# Changes to a minibinder against a DeoR/GlpR family regulator

The target was a DeoR/GlpR family DNA-binding transcription regulator from Rhizobiaceae.

Target sequence: TATLDCWIFITHGSTALAVAKALNDGPAVSVMTNMPAIAEVLQSGLKHRVTLTGGEYDYANGALMGEQVLEAISECIFDTAIIAAYGVDPVHGLVESSKYLQRFKRLLFERSRRRIFVADHSKFGASGAYVSASLSDIGTIVTDEPPPARFADGFKDAGVRVVYPQKNDTNNMEENTNGQ

Starting binder sequence: DDDAEDARFRVIDPDSDDGPIEVNPEELFDILRRTNSPAFPLAALAAAFEFARGGSASSLFKRLFRRL

This is the structural model for those sequences.
Amino acid sequence: TATLDCWIFITHGSTALAVAKALNDGPAVSVMTNMPAIAEVLQSGLKHRVTLTGGEYDYANGALMGEQVLEAISECIFDTAIIAAYGVDPVHGLVESSKYLQRFKRLLFERSRRRIFVADHSKFGASGAYVSASLSDIGTIVTDEPPPARFADGFKDAGVRVVYPQKNDTNNMEENTNGQ
Amino acid sequence: DDDAEDARFRVIDPDSDDGPIEVNPEELFDILRRTNSPAFPLAALAAAFEFARGGSASSLFKRLFRRL
Repeated sequence: TATLDCWIFITHGSTALAVAKALNDGPAVSVMTNMPAIAEVLQSGLKHRVTLTGGEYDYANGALMGEQVLEAISECIFDTAIIAAYGVDPVHGLVESSKYLQRFKRLLFERSRRRIFVADHSKFGASGAYVSASLSDIGTIVTDEPPPARFADGFKDAGVRVVYPQKNDTNNMEENTNGQ
Repeated sequence: DDDAEDARFRVIDPDSDDGPIEVNPEELFDILRRTNSPAFPLAALAAAFEFARGGSASSLFKRLFRRL
């Protein structure tokens, strides 16, 4: 297939896992990931080549963690990284809850030619103590709905492209599905 | 996956002052492939369709990526 000479890295995260399942609709690719569940959903398509980073299993994230993950990333250059965001700050950029995740994301930025950040609306404004990337490092965010208005100026100034679906049935602004 | 052709997306282009533009999947693919990388549009379209909660896009992806 046309993309087998390209590496994609896919981070752990529930959003990234869901995106990985959708890759089965597309052409075959090579994928490295630190999340075993991603490898399992891609394997079910029977066409992708999947490599797990190794590392210690972390039950809280459902993912492999530790220095072995960083080592695996450092040995590669990825065409594209699909990165699940922990949080997006409108001024500071991507934020993380731990110093390890900061190191993980920073290394992945260095080793990927392109990055796509995937984040549902709950990640915009989420708190995190560690900045992993400035706004200008983001490039493209794919999300479920338009980001809050307070993000608009920073994203524009930083060159961030945002993609989200237009949902056909969202023209009704009332909450008529309130338990009925 | 015949509903995939009817999907619509919004793109906020940082180089434009005109606000979000509405695109269909082929228009979105054409924007994304400007990077000269087949992996980038695949990853971005997969993400966009996942957020759309749509069904399978397999036929559409085969058609779009045949153009590469």

All structures and effects on binding described here were computed by a model, not measured.

## 1. F9A and A46I

With F9A and A46I, predicted affinity fell sharply. Phe9, on the binder's first strand, had rested against the target's Tyr164 and Pro165, which alanine only grazed. On the binder's third helix, Ile46 kept contact with target Ala22 but lost Leu23. The binder shifted, breaking hydrogen bonds to target Arg114 and Asp79. Either the missing ring or the bulkier helix residue could have unseated it.

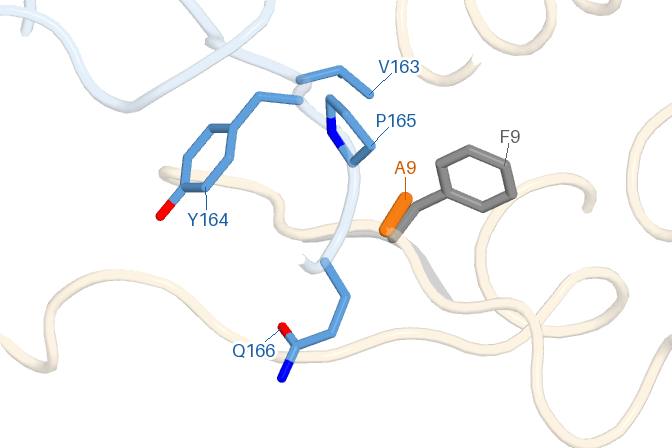
F9A near target Tyr164 and Pro165, with the old side chain in gray, the new one in orange and target residues in blue. Here and below, any dashes link polar atoms that lie close in one sampled model; the text follows the consensus of the predictions, so the two can differ.

## 2. F40P and F61W

This mutant, F40P with F61W, was less likely to bind, by the model. Phe40 in the binder's third helix had covered target Arg114, Ile116 and Thr140, whereas proline, which can also strain a helix, reached only Ile116. In the fourth helix, Phe61 had lain against target Asp25 and Gly26, but the larger tryptophan merely brushed Ala22 and Asp25.

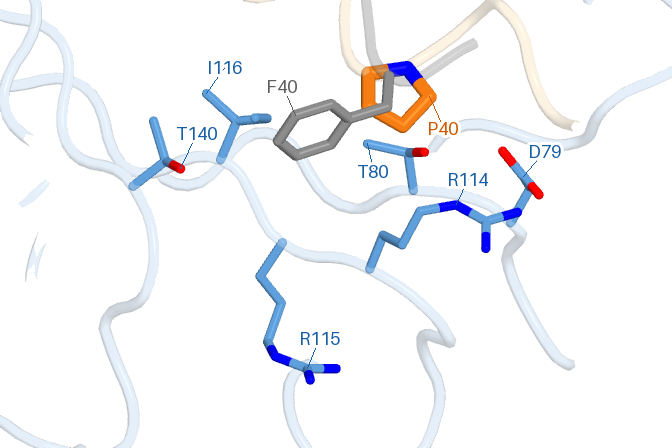
F40P beside target Arg114, Ile116 and Thr140.

## 3. F9L and A39M

Together, F9L and A39M were predicted to be very harmful. The binder's Leu9 held on to target Pro165 but lost Tyr164, suggesting that leucine was a poor substitute for a flat ring. Met39, in the third helix, stayed against target Cys6 and Ile8 while trading Asp79 for Val29. Contacts farther along that helix, with target Ala22 and Val19, disappeared, perhaps because the longer side chain disturbed its seating.

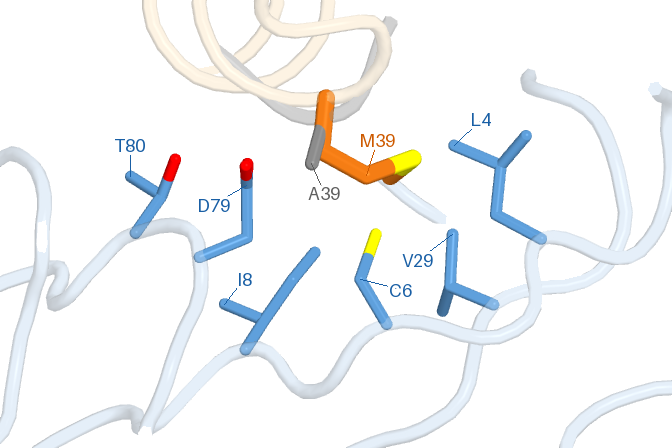
A39M among target Cys6, Ile8, Val29 and Asp79.

## 4. R10V and A46V

R10V and A46V left predicted affinity about level, and neither was kept. Val10 in the binder's first strand preserved the backbone hydrogen bond to target Tyr164, and still touched Gln166 without hydrogen bonding to it. Binder Val46 met target Val19 and Ala22 instead of Ala22 and Leu23. The strand pairing evidently did not need arginine.

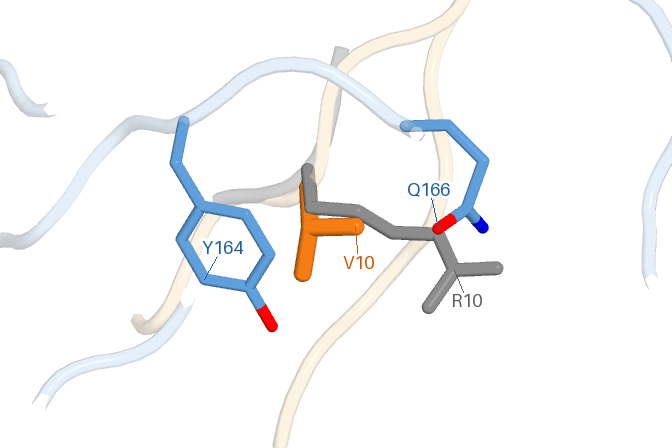
R10V alongside target Tyr164 and Gln166.

## 5. N36F and F51I

The combination of N36F and F51I was computed to be strongly unfavorable. Phe51, in the binder's third helix, had occupied a broad site formed by target Thr15, Ala119, Asp120, Val142, Thr143, Asp144 and Pro165. Isoleucine no longer reached Ala119, Asp120 or Pro165. In a binder loop, Phe36 gained contact with target Arg114 and Ile116, but binder Phe40 lost Arg114. Both an underfilled site and competition between the rings were plausible causes.

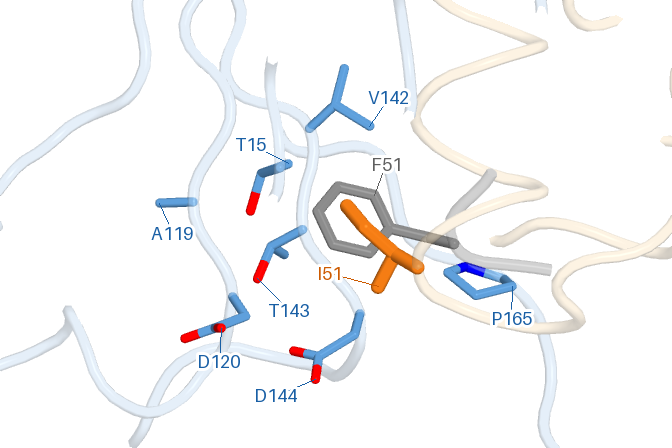
F51I amid target Thr15, Ala119, Asp120, Val142 and Pro165.

## 6. S16E and P38W

Predicted affinity dropped with S16E and P38W. Binder loop residue 16 bonded to target Lys156 through the backbone both before and after, and glutamate added no salt bridge. Trp38 reached target Pro27 and Val29, where proline had made no consistent contact. However, the binder's neighboring Thr35 and Ser37 lost their hold on target Arg114, and Ala39 left Asp79, so the new ring may have displaced its own loop.

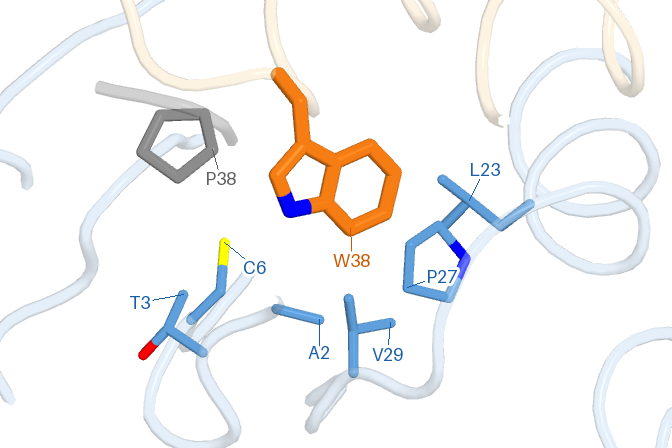
P38W near target Pro27 and Val29.

## 7. F9Y and F65D

The model judged the F9Y and F65D mutant less likely to bind. The binder's Tyr9 retained the contacts with target Tyr164 and Pro165, and Asp65, in the fourth helix, still touched target Pro27. A carboxylate is a poorer partner for proline than an aromatic ring, which may have mattered, although the added hydroxyl at position 9 could not be excluded. Contacts with target Val19, Leu23 and Asp25 were lost elsewhere.

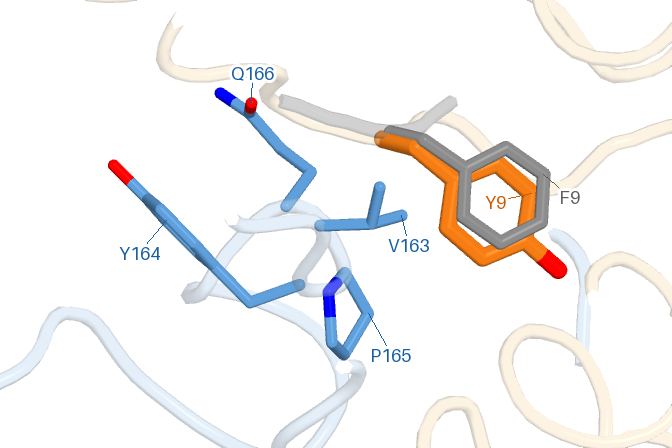
F9Y against target Tyr164 and Pro165.

## 8. A44S and F61I

A44S with F61I was predicted to be harmful. Like alanine, Ser44 in the binder's third helix hardly reached target Ile116 and Val142, and it put a hydroxyl near those nonpolar groups. Binder Ile61 made no lasting target contact, and the backbone hydrogen bond from binder Ala57 to target Asp25 disappeared. Isoleucine's branching close to the backbone may have suited this surface poorly.

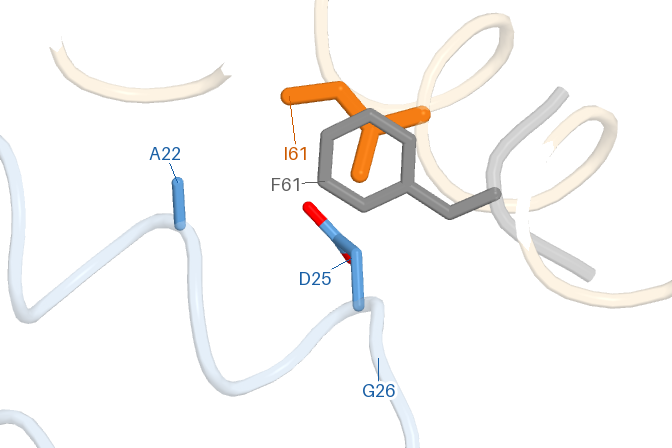
F61I near target Ala22, Asp25 and Gly26.

## 9. F9A and F61N

Pairing F9A with F61N made binding far less likely, by the model. The changes removed the binder rings that had met target Tyr164 and Pro165 at one site and Asp25 and Gly26 at another. The binder could not be placed reliably, so no new contacts could be read. Losing nonpolar surface at both sites was a reasonable explanation.

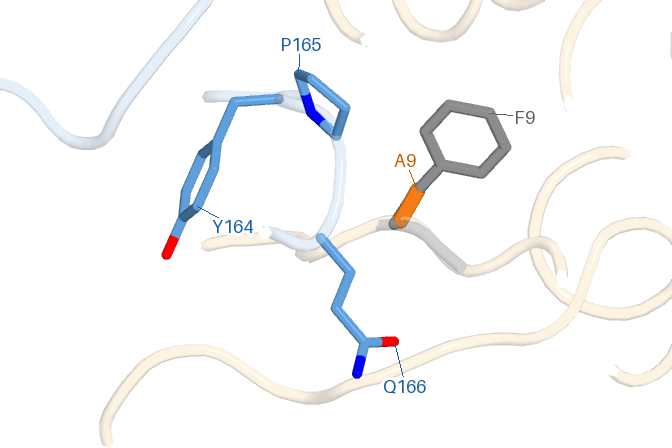
F9A with target Tyr164, Pro165 and Gln166.

## 10. R10T and F40E

With R10T and F40E, predicted affinity rose, and this mutant became the best design so far. Binder Thr10, a residue well suited to strands, maintained the hydrogen bonds to target Tyr164 and Gln166. Binder Glu40 stayed against target Ile116 and lost Arg114, but formed a hydrogen bond to Thr140 and a salt bridge with Arg161. An acid plausibly matched this arginine-flanked patch better than phenylalanine, though the pair did not separate the two effects.

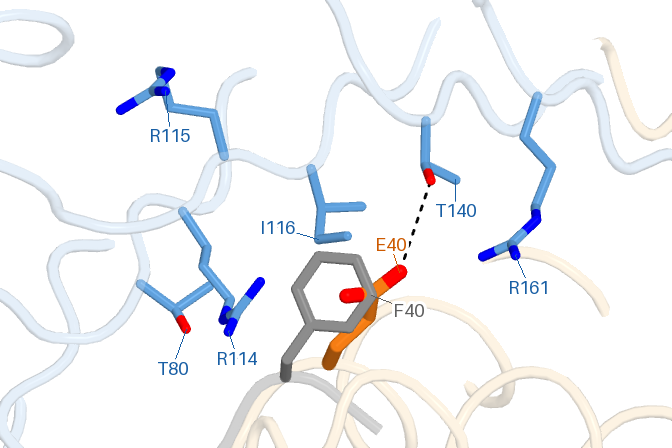
F40E among target Arg114, Ile116, Thr140 and Arg161.

## 11. A44I and E50A

Adding A44I and E50A was predicted to be helpful, and both were carried into the best design so far. Binder Ile44 settled against target Ile116 and Thr140, bridging a gap that alanine had left, while Glu40 gave up its Ile116 contact. Farther along the same helix, Ala50 touched target Ala18 and Val19, where glutamate had by then touched only Ala18. Filling the gap and removing a charge from a nonpolar surface could each have contributed.

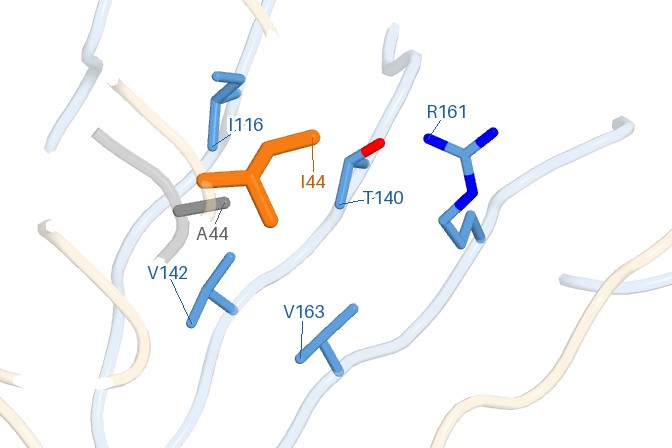
A44I beside target Ile116, Thr140 and Val142.

## 12. S58K and F61L

S58K and F61L were computed to be roughly neutral and were not adopted. In the binder's fourth helix, Lys58 touched target Asp25 as serine had, without forming a salt bridge. Leu61 reproduced phenylalanine's contacts with target Asp25 and Gly26. Since tryptophan and isoleucine had not, shape seemed more important here than aromaticity.

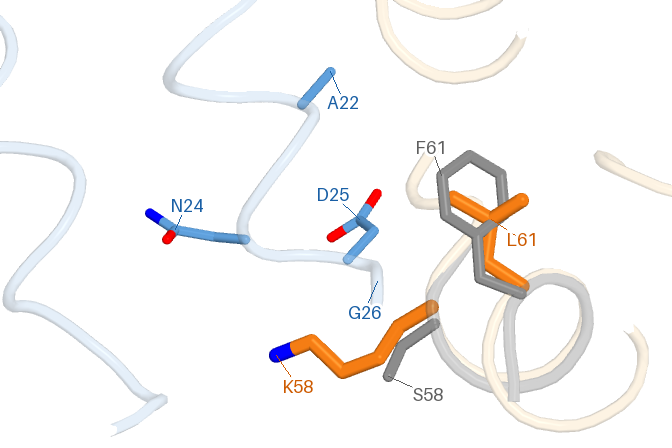
F61L and S58K near target Asp25 and Gly26.

## 13. A57Q and S58A

Predicted affinity hardly moved with A57Q and S58A, so the best design so far stood. Gln57, in the loop before the binder's fourth helix, kept the backbone hydrogen bond to target Asp25, though not alanine's additional packing. Binder Ala58 still touched Asp25, suggesting that the serine hydroxyl was dispensable.

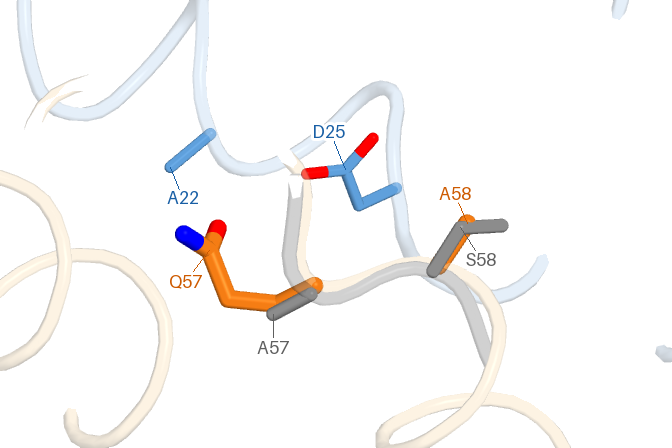
A57Q and S58A beside target Ala22 and Asp25.

## 14. R8M and R53E

The R8M and R53E mutant was computed to be unfavorable. Met8, just before the binder's first strand, kept arginine's backbone bond and contact with target Gln166. Binder loop residue 53 went from skimming target Asn171 and Glu175 to skimming Lys167. These small differences did not explain the result well. The binder did become more negative, and its Asp17 lost a salt bridge with target Lys156.

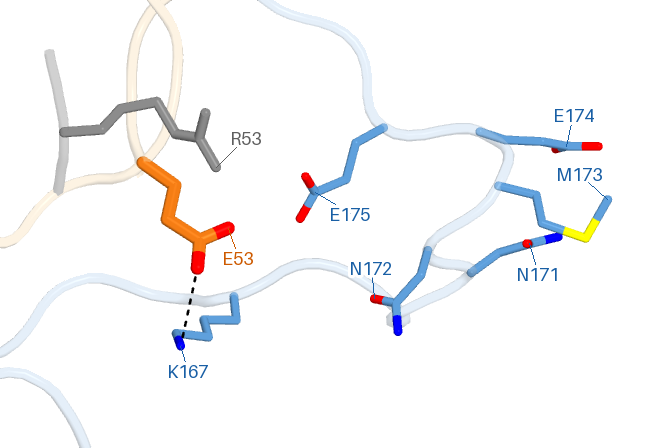
R53E near target Lys167, Asn171 and Glu175.

## 15. E22T and S56Y

Introducing E22T and S56Y lowered predicted affinity. Glu22, on the binder's second strand, had lain against target Gln166, which the shorter threonine scarcely reached, and binder Thr10 also lost its hydrogen bond there. Binder loop residue Ser56 had hydrogen bonded to target Asp25, whereas tyrosine leaned on Lys21 and Ala22 instead. The new ring apparently did not compensate for the lost polar contacts.

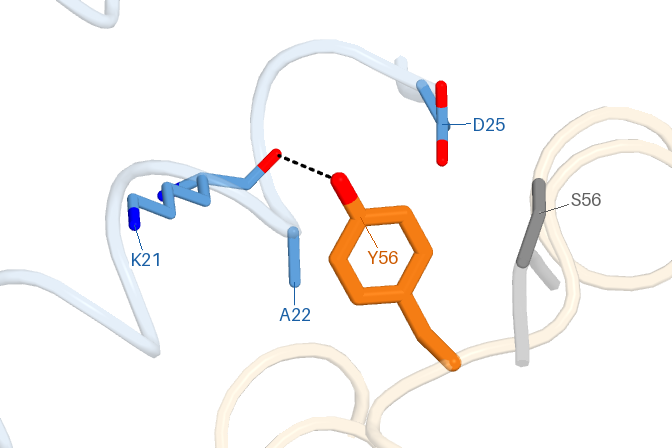
S56Y near target Lys21, Ala22 and Asp25, with the old binder overlaid on the new pose.

## 16. F51A and F61L

F51A with F61L was predicted to be harmful. Binder Ala51 retained only target Pro165, vacating the rest of the site that phenylalanine had filled. Binder Leu61 again met target Asp25 and Gly26. Because F61L had been tolerated alongside S58K, losing the ring at position 51 was the likelier cause.

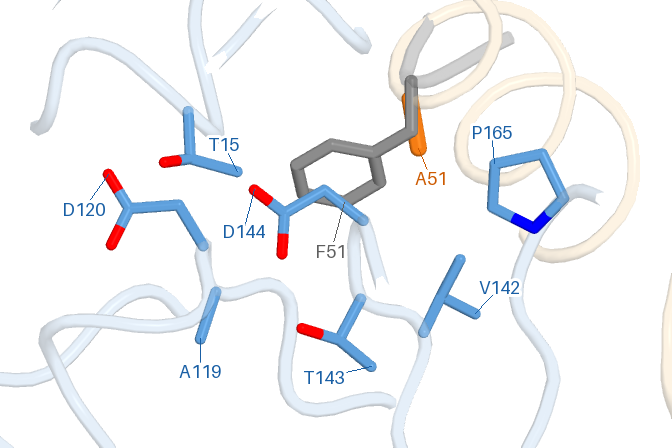
F51A amid target Thr15, Ala119, Asp120, Val142 and Pro165.

## 17. T10R and S58K

T10R and S58K were predicted to be harmless but no better, and neither was kept. The restored binder Arg10 made the same hydrogen bonds to target Tyr164 and Gln166 as threonine, and binder Lys58 again simply touched Asp25. This suggested that the gain in mutant 10 had come mainly from F40E, although the accompanying S58K left some doubt.

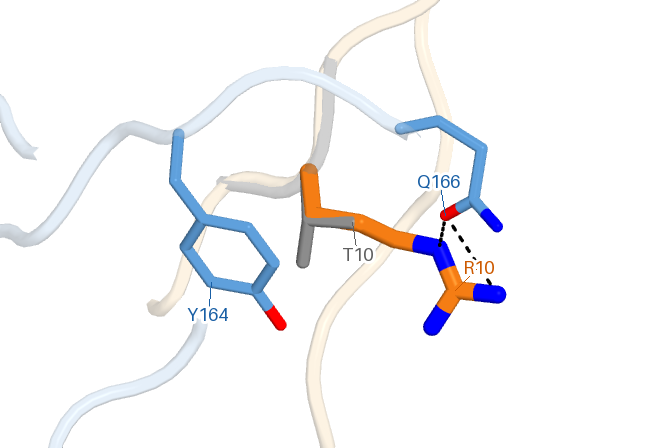
T10R alongside target Tyr164 and Gln166.

## The final design and what the predictions favored

The best design overall was mutant 11, carrying R10T, F40E, A44I and E50A. It was more likely to bind than the starting design, by the model, and its interface was predicted with confidence.

Final binder sequence: DDDAEDARFTVIDPDSDDGPIEVNPEELFDILRRTNSPAEPLAILAAAFAFARGGSASSLFKRLFRRL

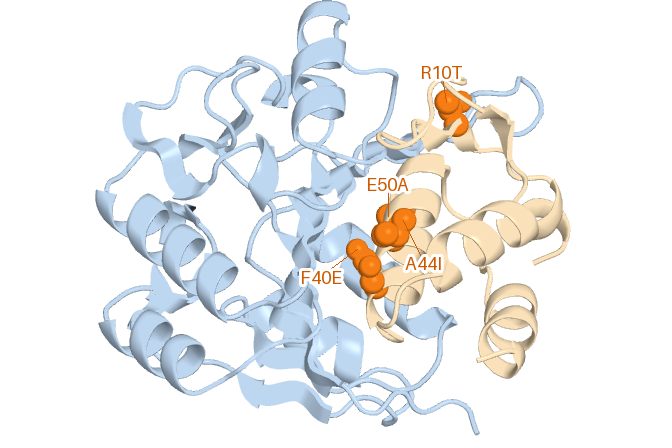
The whole final complex, with the target in pale blue, the binder in pale orange and side chains that differ from the start as orange spheres.

The predictions favored a binder strand paired with target Val162, Tyr164 and Gln166 through the backbones of residues 12, 10 and 8. Position 10 accepted arginine, threonine or valine. Phenylalanine was the safest choice at 9, against target Tyr164 and Pro165, as every mutant that replaced it fared worse, though always with a second change.

Along the binder's third helix, they favored phenylalanine at 51 to fill its broad site and an acid at 40 between target Arg114 and Arg161. The salt bridge was to Arg114 in the final model, so the exact partner was uncertain. Isoleucine at 44, against target Ile116 and Thr140, and alanine at 50, against Ala18 and Val19, were favored as a pair. Small residues looked safest at 39 and 46.

Around target Asp25, Gly26 and Pro27, the model preferred serine at binder position 56, phenylalanine or leucine at 61 and phenylalanine at 65, while 57 and 58 were permissive. With the caveat that all changes came in pairs, the predictions argued against shrinking 9 or 51, proline at 40, a charge at 65, and large rings at loop positions 36, 38 and 56, where new contacts came with the loss of existing ones.